# Side-chain swaps in a nanobody against an LprI family protein

A helical surface that mixes nonpolar, amide and charged side chains poses a double problem: a binder must cover the oily patches without leaving buried polar groups unpaired. Here the surface belongs to a lysozyme inhibitor LprI family protein from Thiofilum, and the binder is a nanobody. All structures and binding effects are evaluated in silico, not measured.

Target sequence: MRILWGGLLWLTLSSYAGAANLNCTEIEKFSDDDSAIDLCLKQANDTLNRNYEQLQKRYKTSREKSTALLNMQIAWLALREAQCDLAGYNAQTKNSLMRTAQRCVVKMTLKRAHELREMP

Starting nanobody: QVQLQESGGGLVQAGGSLRLSCAASGTFLFLSKMGWYRQAPGKERELVAGISLLVTIDYADSVKSRFTISRDNAKNTVYLQMNSLKPEDTAVYYCAARGVPGPKYDYWGQGTQVTVSS

This is the structural model for those sequences.
Amino acid sequence: MRILWGGLLWLTLSSYAGAANLNCTEIEKFSDDDSAIDLCLKQANDTLNRNYEQLQKRYKTSREKSTALLNMQIAWLALREAQCDLAGYNAQTKNSLMRTAQRCVVKMTLKRAHELREMP
Amino acid sequence: QVQLQESGGGLVQAGGSLRLSCAASGTFLFLSKMGWYRQAPGKERELVAGISLLVTIDYADSVKSRFTISRDNAKNTVYLQMNSLKPEDTAVYYCAARGVPGPKYDYWGQGTQVTVSS
């Protein structure tokens, strides 16, 4: 009896339901859901950081590559901030400015995380 | 798991200066904004200064012209130069940071005491 429910542990599971159905690459479909936006910001940021850390480890023995990697990432983060600030200012209403900027961040960050994963 | 470590607090006479530092460490996380909050006994925590990657700076009105915030992006470190200190500046100063745009700061330091004696 308990083992069945334990094997069904996917009640917490419940937890599963939200995560399994949330595709952050399609953040525009959840445009007014602050909880979904917050989750996607975290997931995108975590994926970016994880892939960046893999590059750090790969280039650890080269000072030149490590410096270039750091400079590249700082420049990209500055671009993300500027580009998504602009997206927010182009939002239709003042109330949607932050959500529009955040969705921009989600989309740019997921795309960038994939690019970092593909780097030699 | 970003960790924020403040340093540079202490006791100083009115009119003196202190320089606070806050270094971010741990799993590397690019921080879009870093800043300083302070809390005096019996008061709510208030923003002192904040700075973005694009060097967009906010100051509380009470500290403008006396305090200067700066950051070193390569070190993930933010500094607060506090000049012309007043007894009213006495508080615990907290470093705060966020990794992505949003209204909330995600990471907080443990705080450093600044005490300004008259």
């Amino acid at each position: 009896m308990r083992i069945l429910w334990g094997g069904l542990l996917w009640l917490t599971l419940s937890s599963y339901a939200g995560a399994a159905n949330l595709n952050c690459t399609e953040i525009e479909k959840f445009s007014d859901d602050d909880s979904a936006i917050d989750l996607c910001l975290k997931q995108a940021n975590d994926t970016l950081n994880r892939n960046y850390e893999q590059l750090q480890k790969r280039y650890k023995t080269s000072r030149e590559k490590s410096t270039a990697l750091l400079n590249m990432q700082i420049a990209w983060l500055a671009l993300r901030e500027a580009q998504c600030d602009l997206a927010g200012y182009n939002a239709q209403t003042k109330n949607s400015l932050m959500r529009t900027a955040q969705r921009c961040v989600v989309k740019m960050t997921l795309k960038r995380a994939h690019e970092l994963r593909e780097m030699p | 798991q970003v960790q924020l470590q403040e340093s540079g607090g202490g006791l100083v006479q009115a009119g003196g200066s202190l320089r606070l530092s806050c270094a971010a460490s741990g799993t590397f996380l690019f921080l879009s904004k870093m800043g300083w909050y302070r809390q005096a006994p019996g008061k709510e925590r208030e923003l002192v200064a904040g700075i973005s990657l694009l060097v967009t700076i906010d100051y509380a009105d009470s500290v403008k012209s006396r305090f200067t915030i700066s950051r070193d992006n390569a070190k993930n470190t933010v500094y607060l130069q506090m000049n012309s200190l007043k007894p009213e500046d006495t508080a615990v100063y907290y470093c705060a940071a966020r990794g992505v745009p949003g209204p909330k700061y995600d990471y907080w330091g443990q705080g450093t005491q600044v005490t300004v004696s008259s």

Numbering is sequential along each chain, not by an antibody scheme. Swaps always refer to the nanobody. Each design is built on and compared with the baseline, the best design so far.

## CDR1 and CDR2 along the target helices

Design 1 is p.Phe30Tyr + p.Gly102Thr. Phe30 packs against target Tyr52, Gln73 and Leu77, while Gly102 grazes target Met98 and Gln102. The pair performs on a par with the baseline in silico and is not kept. Tyr30 retains the packing, reaches target Leu70 and hydrogen-bonds to target Tyr52 and Gln56; Thr102 remains peripheral. The new bonds may only repay the cost of shedding water.

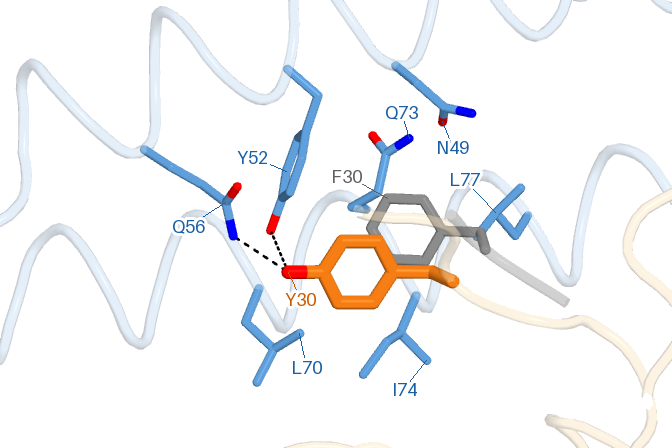
The p.Phe30Tyr swap near target Tyr52, Gln56 and Leu77, with the old side chain gray, the new one orange and target residues blue. The close-ups each come from a single predicted structure, whose polar contacts are dashed; the text follows the consensus of the predictions, so the two can differ.

In p.Leu53Gly + p.Leu54Val, the outgoing leucines cover target Leu77 (Leu53) and Ala78 and Ala82 (Leu54). This design is predicted to destabilize the complex. It yields no reliable pose, but shortening both side chains plausibly uncovers a nonpolar patch.

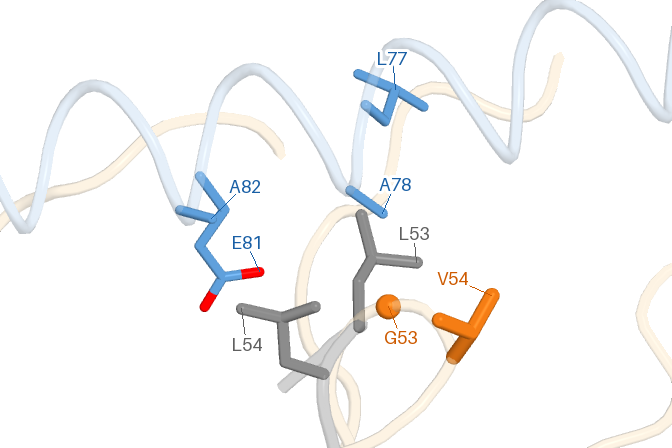
The p.Leu53Gly + p.Leu54Val swaps beside target Leu77, Ala78 and Ala82.

Design 3, p.Phe30Trp + p.Ser52Phe, replaces the ring on target Tyr52, Gln73 and Leu77 and the serine that hydrogen-bonds to target Glu81. It underperforms in silico. The binding geometry is uncertain; added bulk or the loss of the hydroxyl could be responsible.

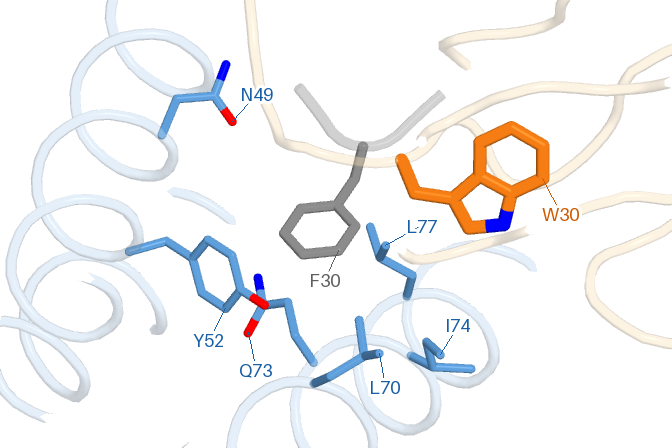
The p.Phe30Trp swap among target Tyr52, Gln73 and Leu77.

The single swap p.Thr56Arg alters a CDR2 residue with no steady target contact. It is predicted to stabilize the complex and becomes the baseline. Arg56 forms a salt bridge with target Asp85, suggesting that a long, positive side chain reaches an acid that threonine cannot.

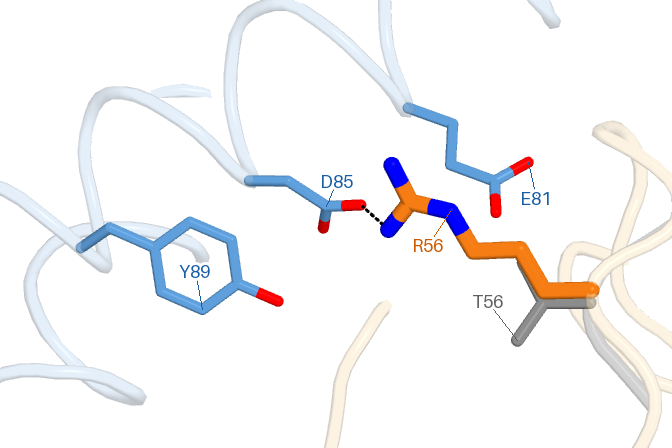
The p.Thr56Arg swap near target Glu81, Asp85 and Tyr89.

Next is p.Leu29Gln + p.Leu53His. Leu29 brushes target Asn45 and Asn49, while Leu53 packs on target Leu77 and bonds through its backbone to target Glu81. In silico, the pair underperforms. Its placement is unresolved, though histidine is probably a poorer partner for that target leucine.

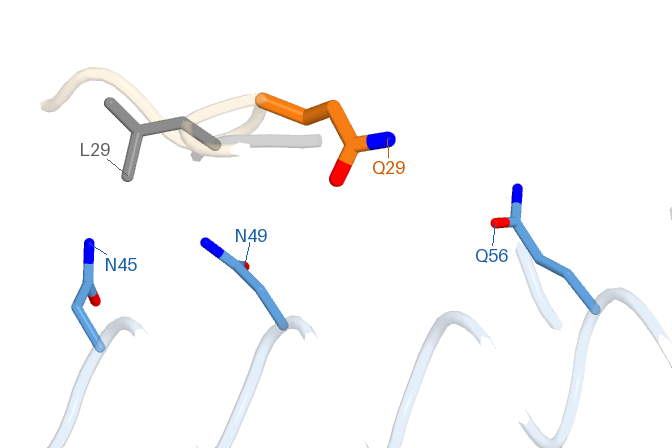
The p.Leu29Gln swap, laid onto the earlier design's pose, near target Asn45, Asn49 and Gln56.

## The CDR3 edge and the CDR1 face

Design 6, p.Gly102Leu, enlarges a residue that scarcely meets target Met98 and Gln102. The swap is predicted to destabilize the complex, and no dependable pose emerges. Leucine may fit this loop poorly, although the earlier threonine shows that glycine is not indispensable.

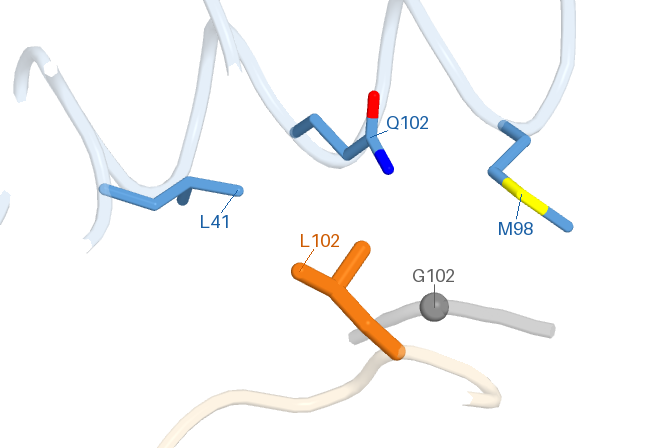
The p.Gly102Leu swap near target Leu41, Met98 and Gln102.

In p.Phe28His + p.Leu29Asn, the outgoing Phe28 packs on target Tyr52 and makes backbone hydrogen bonds to target Asn49 and Glu53; Leu29 lightly touches target Asn45 and Asn49. The design underperforms in silico. Without a trustworthy pose, the loss cannot be assigned to either swap.

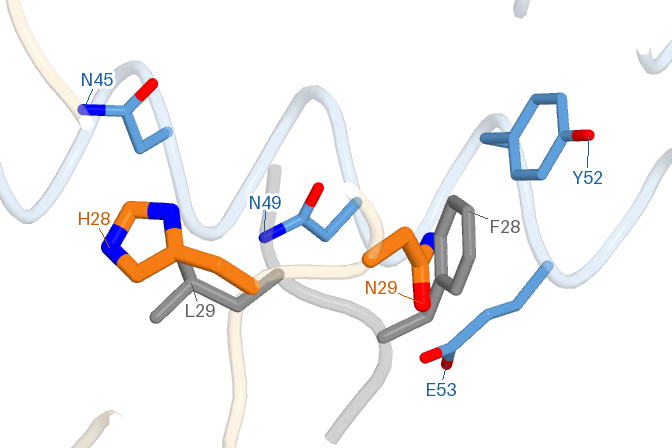
The p.Phe28His + p.Leu29Asn swaps near target Asn45, Asn49, Tyr52 and Glu53.

Design 8, p.Phe28Ile + p.Phe30Ile, removes the rings that rest on target Tyr52 and Leu77, respectively, in this baseline. Predicted stability hardly moves, and the baseline stands. Ile28 packs on target Tyr52, Glu53 and Gln56, and Ile30 on target Gln73, Ile74 and Leu77. Branched aliphatic groups can apparently stand in for the rings here.

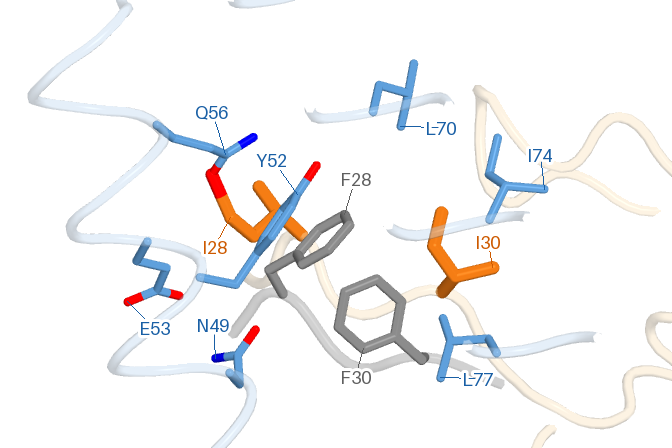
The p.Phe28Ile + p.Phe30Ile swaps near target Tyr52, Glu53, Ile74 and Leu77.

The combination p.Phe30Ile + p.Gly102Pro changes the ring on target Leu77 and the glycine skirting target Met98 and Gln102. Destabilization is predicted, with the pose left in doubt. Since design 8 tolerates Ile30, proline's constrained backbone is the likelier cause, though it is not tested alone.

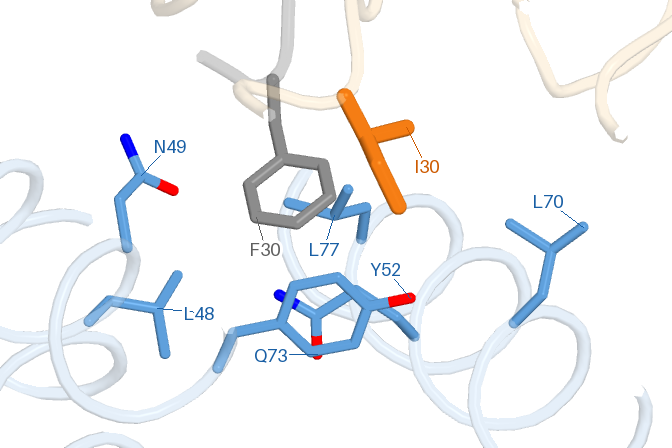
The p.Phe30Ile swap near target Tyr52, Gln73 and Leu77.

With p.Leu29Val, a side chain in slight contact with target Asn45 and Asn49 is shortened. The design roughly matches the baseline in silico and is set aside. Val29 has no steady contact, while framework Asn73 gains packing on target Ile74. Leu29 seems to contribute little.

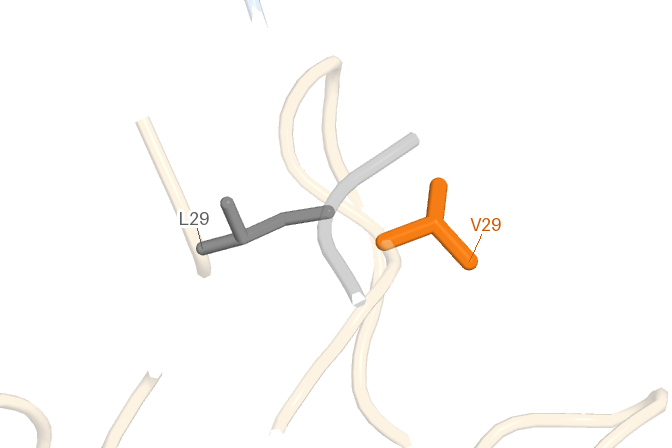
The p.Leu29Val swap, with the old binder laid onto the new pose and no target residue close enough to draw.

## The CDR2 tip and its neighbours

Design 11 is p.Phe28Ile + p.Leu53Ile. Phe28 lies on target Tyr52, with backbone bonds to target Asn49 and Glu53; Leu53 lies on target Leu77, with a backbone bond to target Glu81. The pair outperforms in silico, and both swaps enter the baseline. Ile53 keeps those contacts and adds target Ala78, whereas Ile28 only skims target Asn49. Nanobody Thr27 and Asn73 gain packing on target Glu53 and Ile74, respectively. Fuller coverage by Ile53 is a plausible cause, but neither swap is isolated.

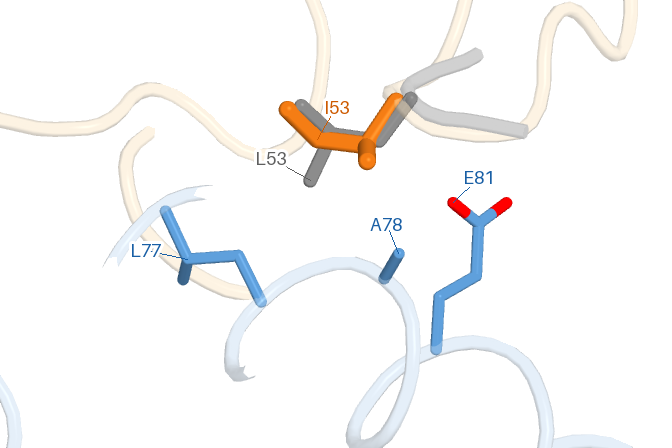
The p.Leu53Ile swap beside target Leu77, Ala78 and Glu81.

The neighbouring p.Leu54Ile changes a residue that covers target Ala78, Glu81 and Ala82 and has a backbone bond to Glu81. The predicted effect is neutral, so leucine stays. Ile54 keeps all but the Ala82 contact, and nanobody Gly99 loses its backbone bond to target Arg80. Either isomer appears adequate.

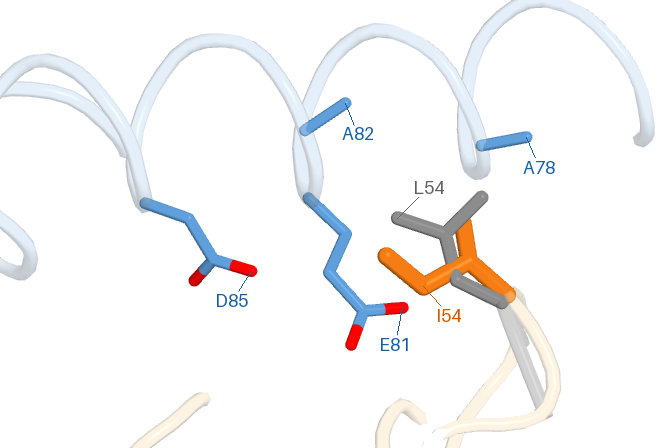
The p.Leu54Ile swap beside target Ala78, Glu81 and Ala82.

In p.Ile53Leu + p.Gly102Asp, the affected residues are Ile53, on target Leu77 and Ala78, and Gly102, at the fringe of target Gln102. The design is predicted to destabilize the complex severely and gives no credible pose. Earlier baselines accommodate Leu53, so the new charge in CDR3 may add to any lost packing.

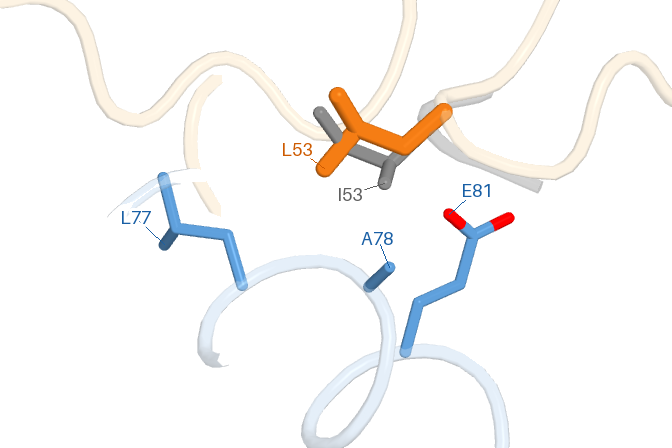
The p.Ile53Leu swap beside target Leu77, Ala78 and Glu81.

Design 14, p.Leu29Phe + p.Ile53Thr, replaces a leucine grazing target Asn49 and the isoleucine covering target Leu77 and Ala78. It underperforms in silico. Thr53 adds a hydrogen bond to target Glu81 but loses Ala78, Phe29 merely brushes target Gln56, and nanobody Phe30 shifts from target Leu77 to Asn49. The extra bond seemingly cannot offset reduced nonpolar contact.

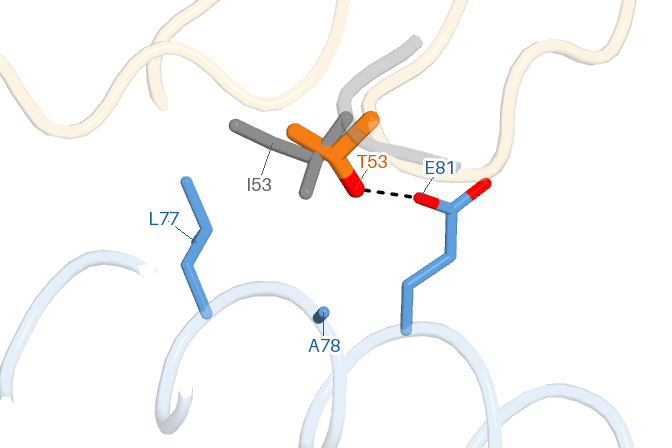
The p.Ile53Thr swap beside target Leu77, Ala78 and Glu81.

On its own, p.Ile53His alters that same cover over target Leu77 and Ala78. The complex is predicted to be destabilized. His53 keeps Leu77 and the backbone bond to target Glu81 but misses Ala78. CDR1 also rearranges: Leu29 gains target Leu70 and Leu77 as Thr27 and Phe30 lose packing. A flat, polar ring probably suits this patch less well than isoleucine.

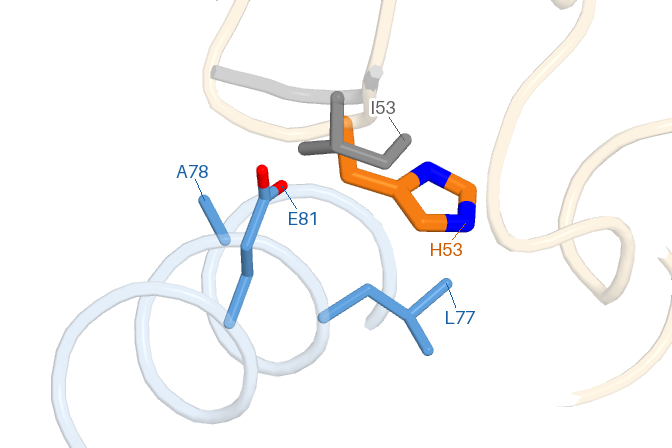
The p.Ile53His swap beside target Leu77, Ala78 and Glu81.

## CDR1 and the stretch of CDR3 beside target Arg80 and Val105

Design 16 is p.Phe30Ile + p.Pro101Ala. Phe30 contacts target Tyr52, Gln73 and Leu77, and Pro101 rests on target Val105. The pair underperforms by a wide margin in silico, and its pose is uncertain. Given the earlier tolerance of Ile30, losing proline's packing and rigidity is the stronger suspect.

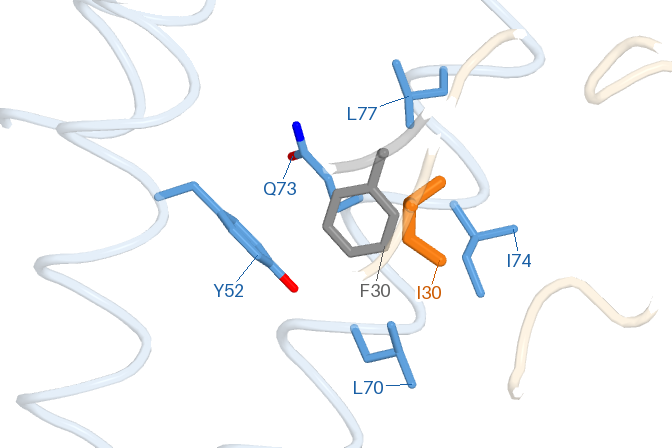
The p.Phe30Ile swap near target Tyr52, Gln73 and Leu77.

In p.Ile28Phe + p.Gly99Ala, the outgoing Ile28 skims target Asn49, and Gly99 makes a backbone bond to target Arg80. Predicted stability is essentially unchanged, as is the baseline. Phe28 packs on target Tyr52 and Glu53, while Ala99 only grazes target Asn45 and Arg80. Regained packing and a lost bond may cancel.

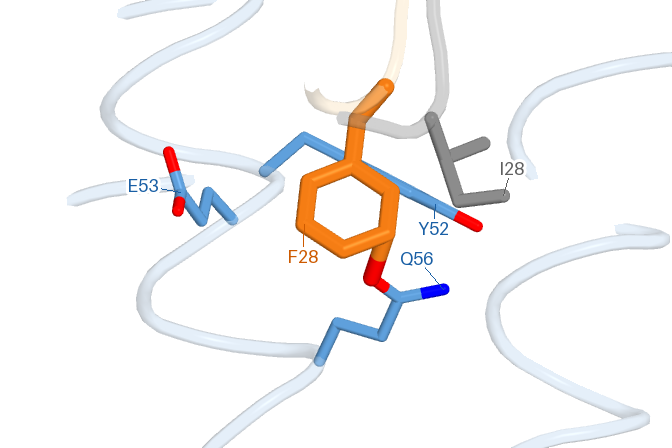
The p.Ile28Phe swap near target Tyr52, Glu53 and Gln56.

Design 18, p.Leu29Asn + p.Arg98Gly, changes two residues with little direct role: Leu29 barely meets target Asn49, and Arg98 has no steady contact. It is predicted to stabilize the complex greatly and becomes the baseline. Asn29 packs on target Leu48, Asn49 and Tyr52, hydrogen-bonds to target Asn49 and Gln73, and bonds through its backbone to target Asn45. Gly98 makes no steady contact.

The rest of CDR1 adjusts. Thr27 bonds to target Asn49 and packs on target Tyr52, Ile28 reaches target Leu70, and Phe30 leaves target Tyr52, Gln73 and Leu77. Amide pairing likely anchors this arrangement. However, Asn29 also appears in the underperforming design 7, so context seems to matter; removing Arg98 may let the loops settle differently.

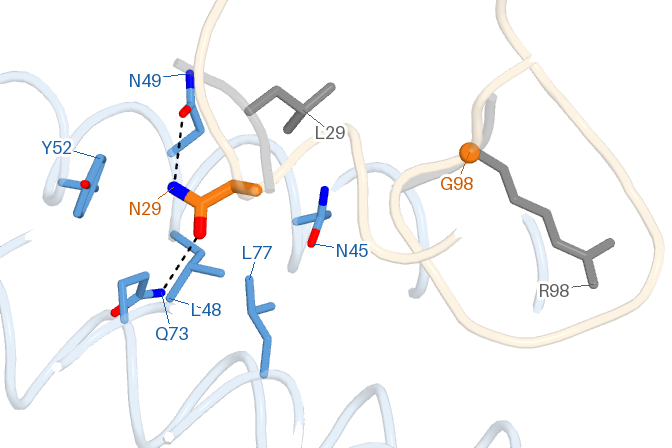
The p.Leu29Asn + p.Arg98Gly design near target Asn45, Leu48, Asn49, Tyr52 and Gln73.

In p.Asn29Leu + p.Ser52Asn, the swaps replace the amide bonded to target Asn45, Asn49 and Gln73 and the serine bonded to target Glu81. Strong destabilization is predicted. Leu29 only packs on target Asn45, and nanobody Ile28 trades target Leu70 and Leu77 for Tyr52. Asn52 retains the Glu81 bond, which points to the lost Asn29 network as the likelier cause.

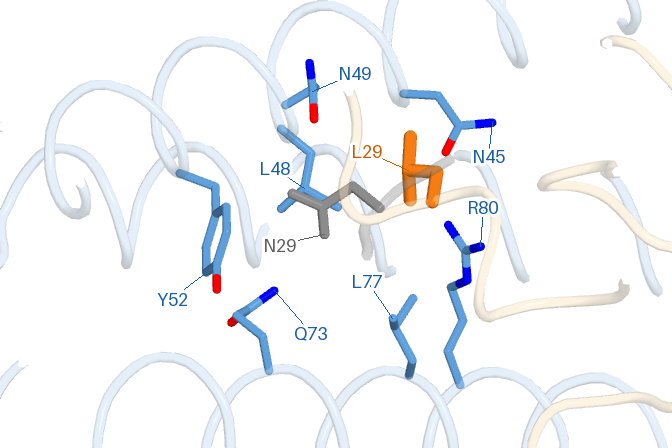
The p.Asn29Leu swap near target Asn45, Asn49, Tyr52 and Gln73.

## The interface as a whole

The overall best is design 18, carrying p.Phe28Ile + p.Leu29Asn + p.Leu53Ile + p.Thr56Arg + p.Arg98Gly. It far outperforms the starting nanobody in silico, and its interface is predicted with confidence.

Final nanobody: QVQLQESGGGLVQAGGSLRLSCAASGTINFLSKMGWYRQAPGKERELVAGISILVRIDYADSVKSRFTISRDNAKNTVYLQMNSLKPEDTAVYYCAAGGVPGPKYDYWGQGTQVTVSS

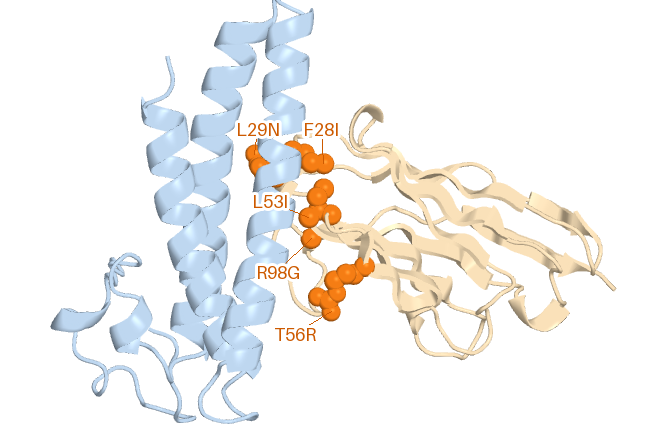
The whole final complex, with the target pale blue, the binder pale orange and side chains that differ from the start as orange spheres.

In CDR1, the predictions favor a small amide at position 29, paired with target Asn49 and Gln73, in the company of Gly98 in CDR3. Nanobody Thr27 also bonds to target Asn49, Ile28 covers target Leu70, Gln73 and Leu77, and Ser32 bonds to target Arg80.

In CDR2, they favor aliphatic side chains at positions 53 and 54 over target Ile74, Leu77, Ala78 and Ala82, a hydrogen-bond donor at 52 for target Glu81, and arginine at 56 for target Glu81 and Asp85. In CDR3, Gly99 offers its backbone to target Arg80, while the nonpolar Val100, Pro101 and Pro103 cover target Leu41, Val105 and Met98.

The clearest swaps to avoid, each predicted to destabilize on its own, are histidine at nanobody position 53 and leucine at 102. Paired swaps also argue, less directly, against glycine or threonine at 53, phenylalanine at 52, alanine at 101, proline or aspartate at 102, and leucine at 29 once the amide network is in place.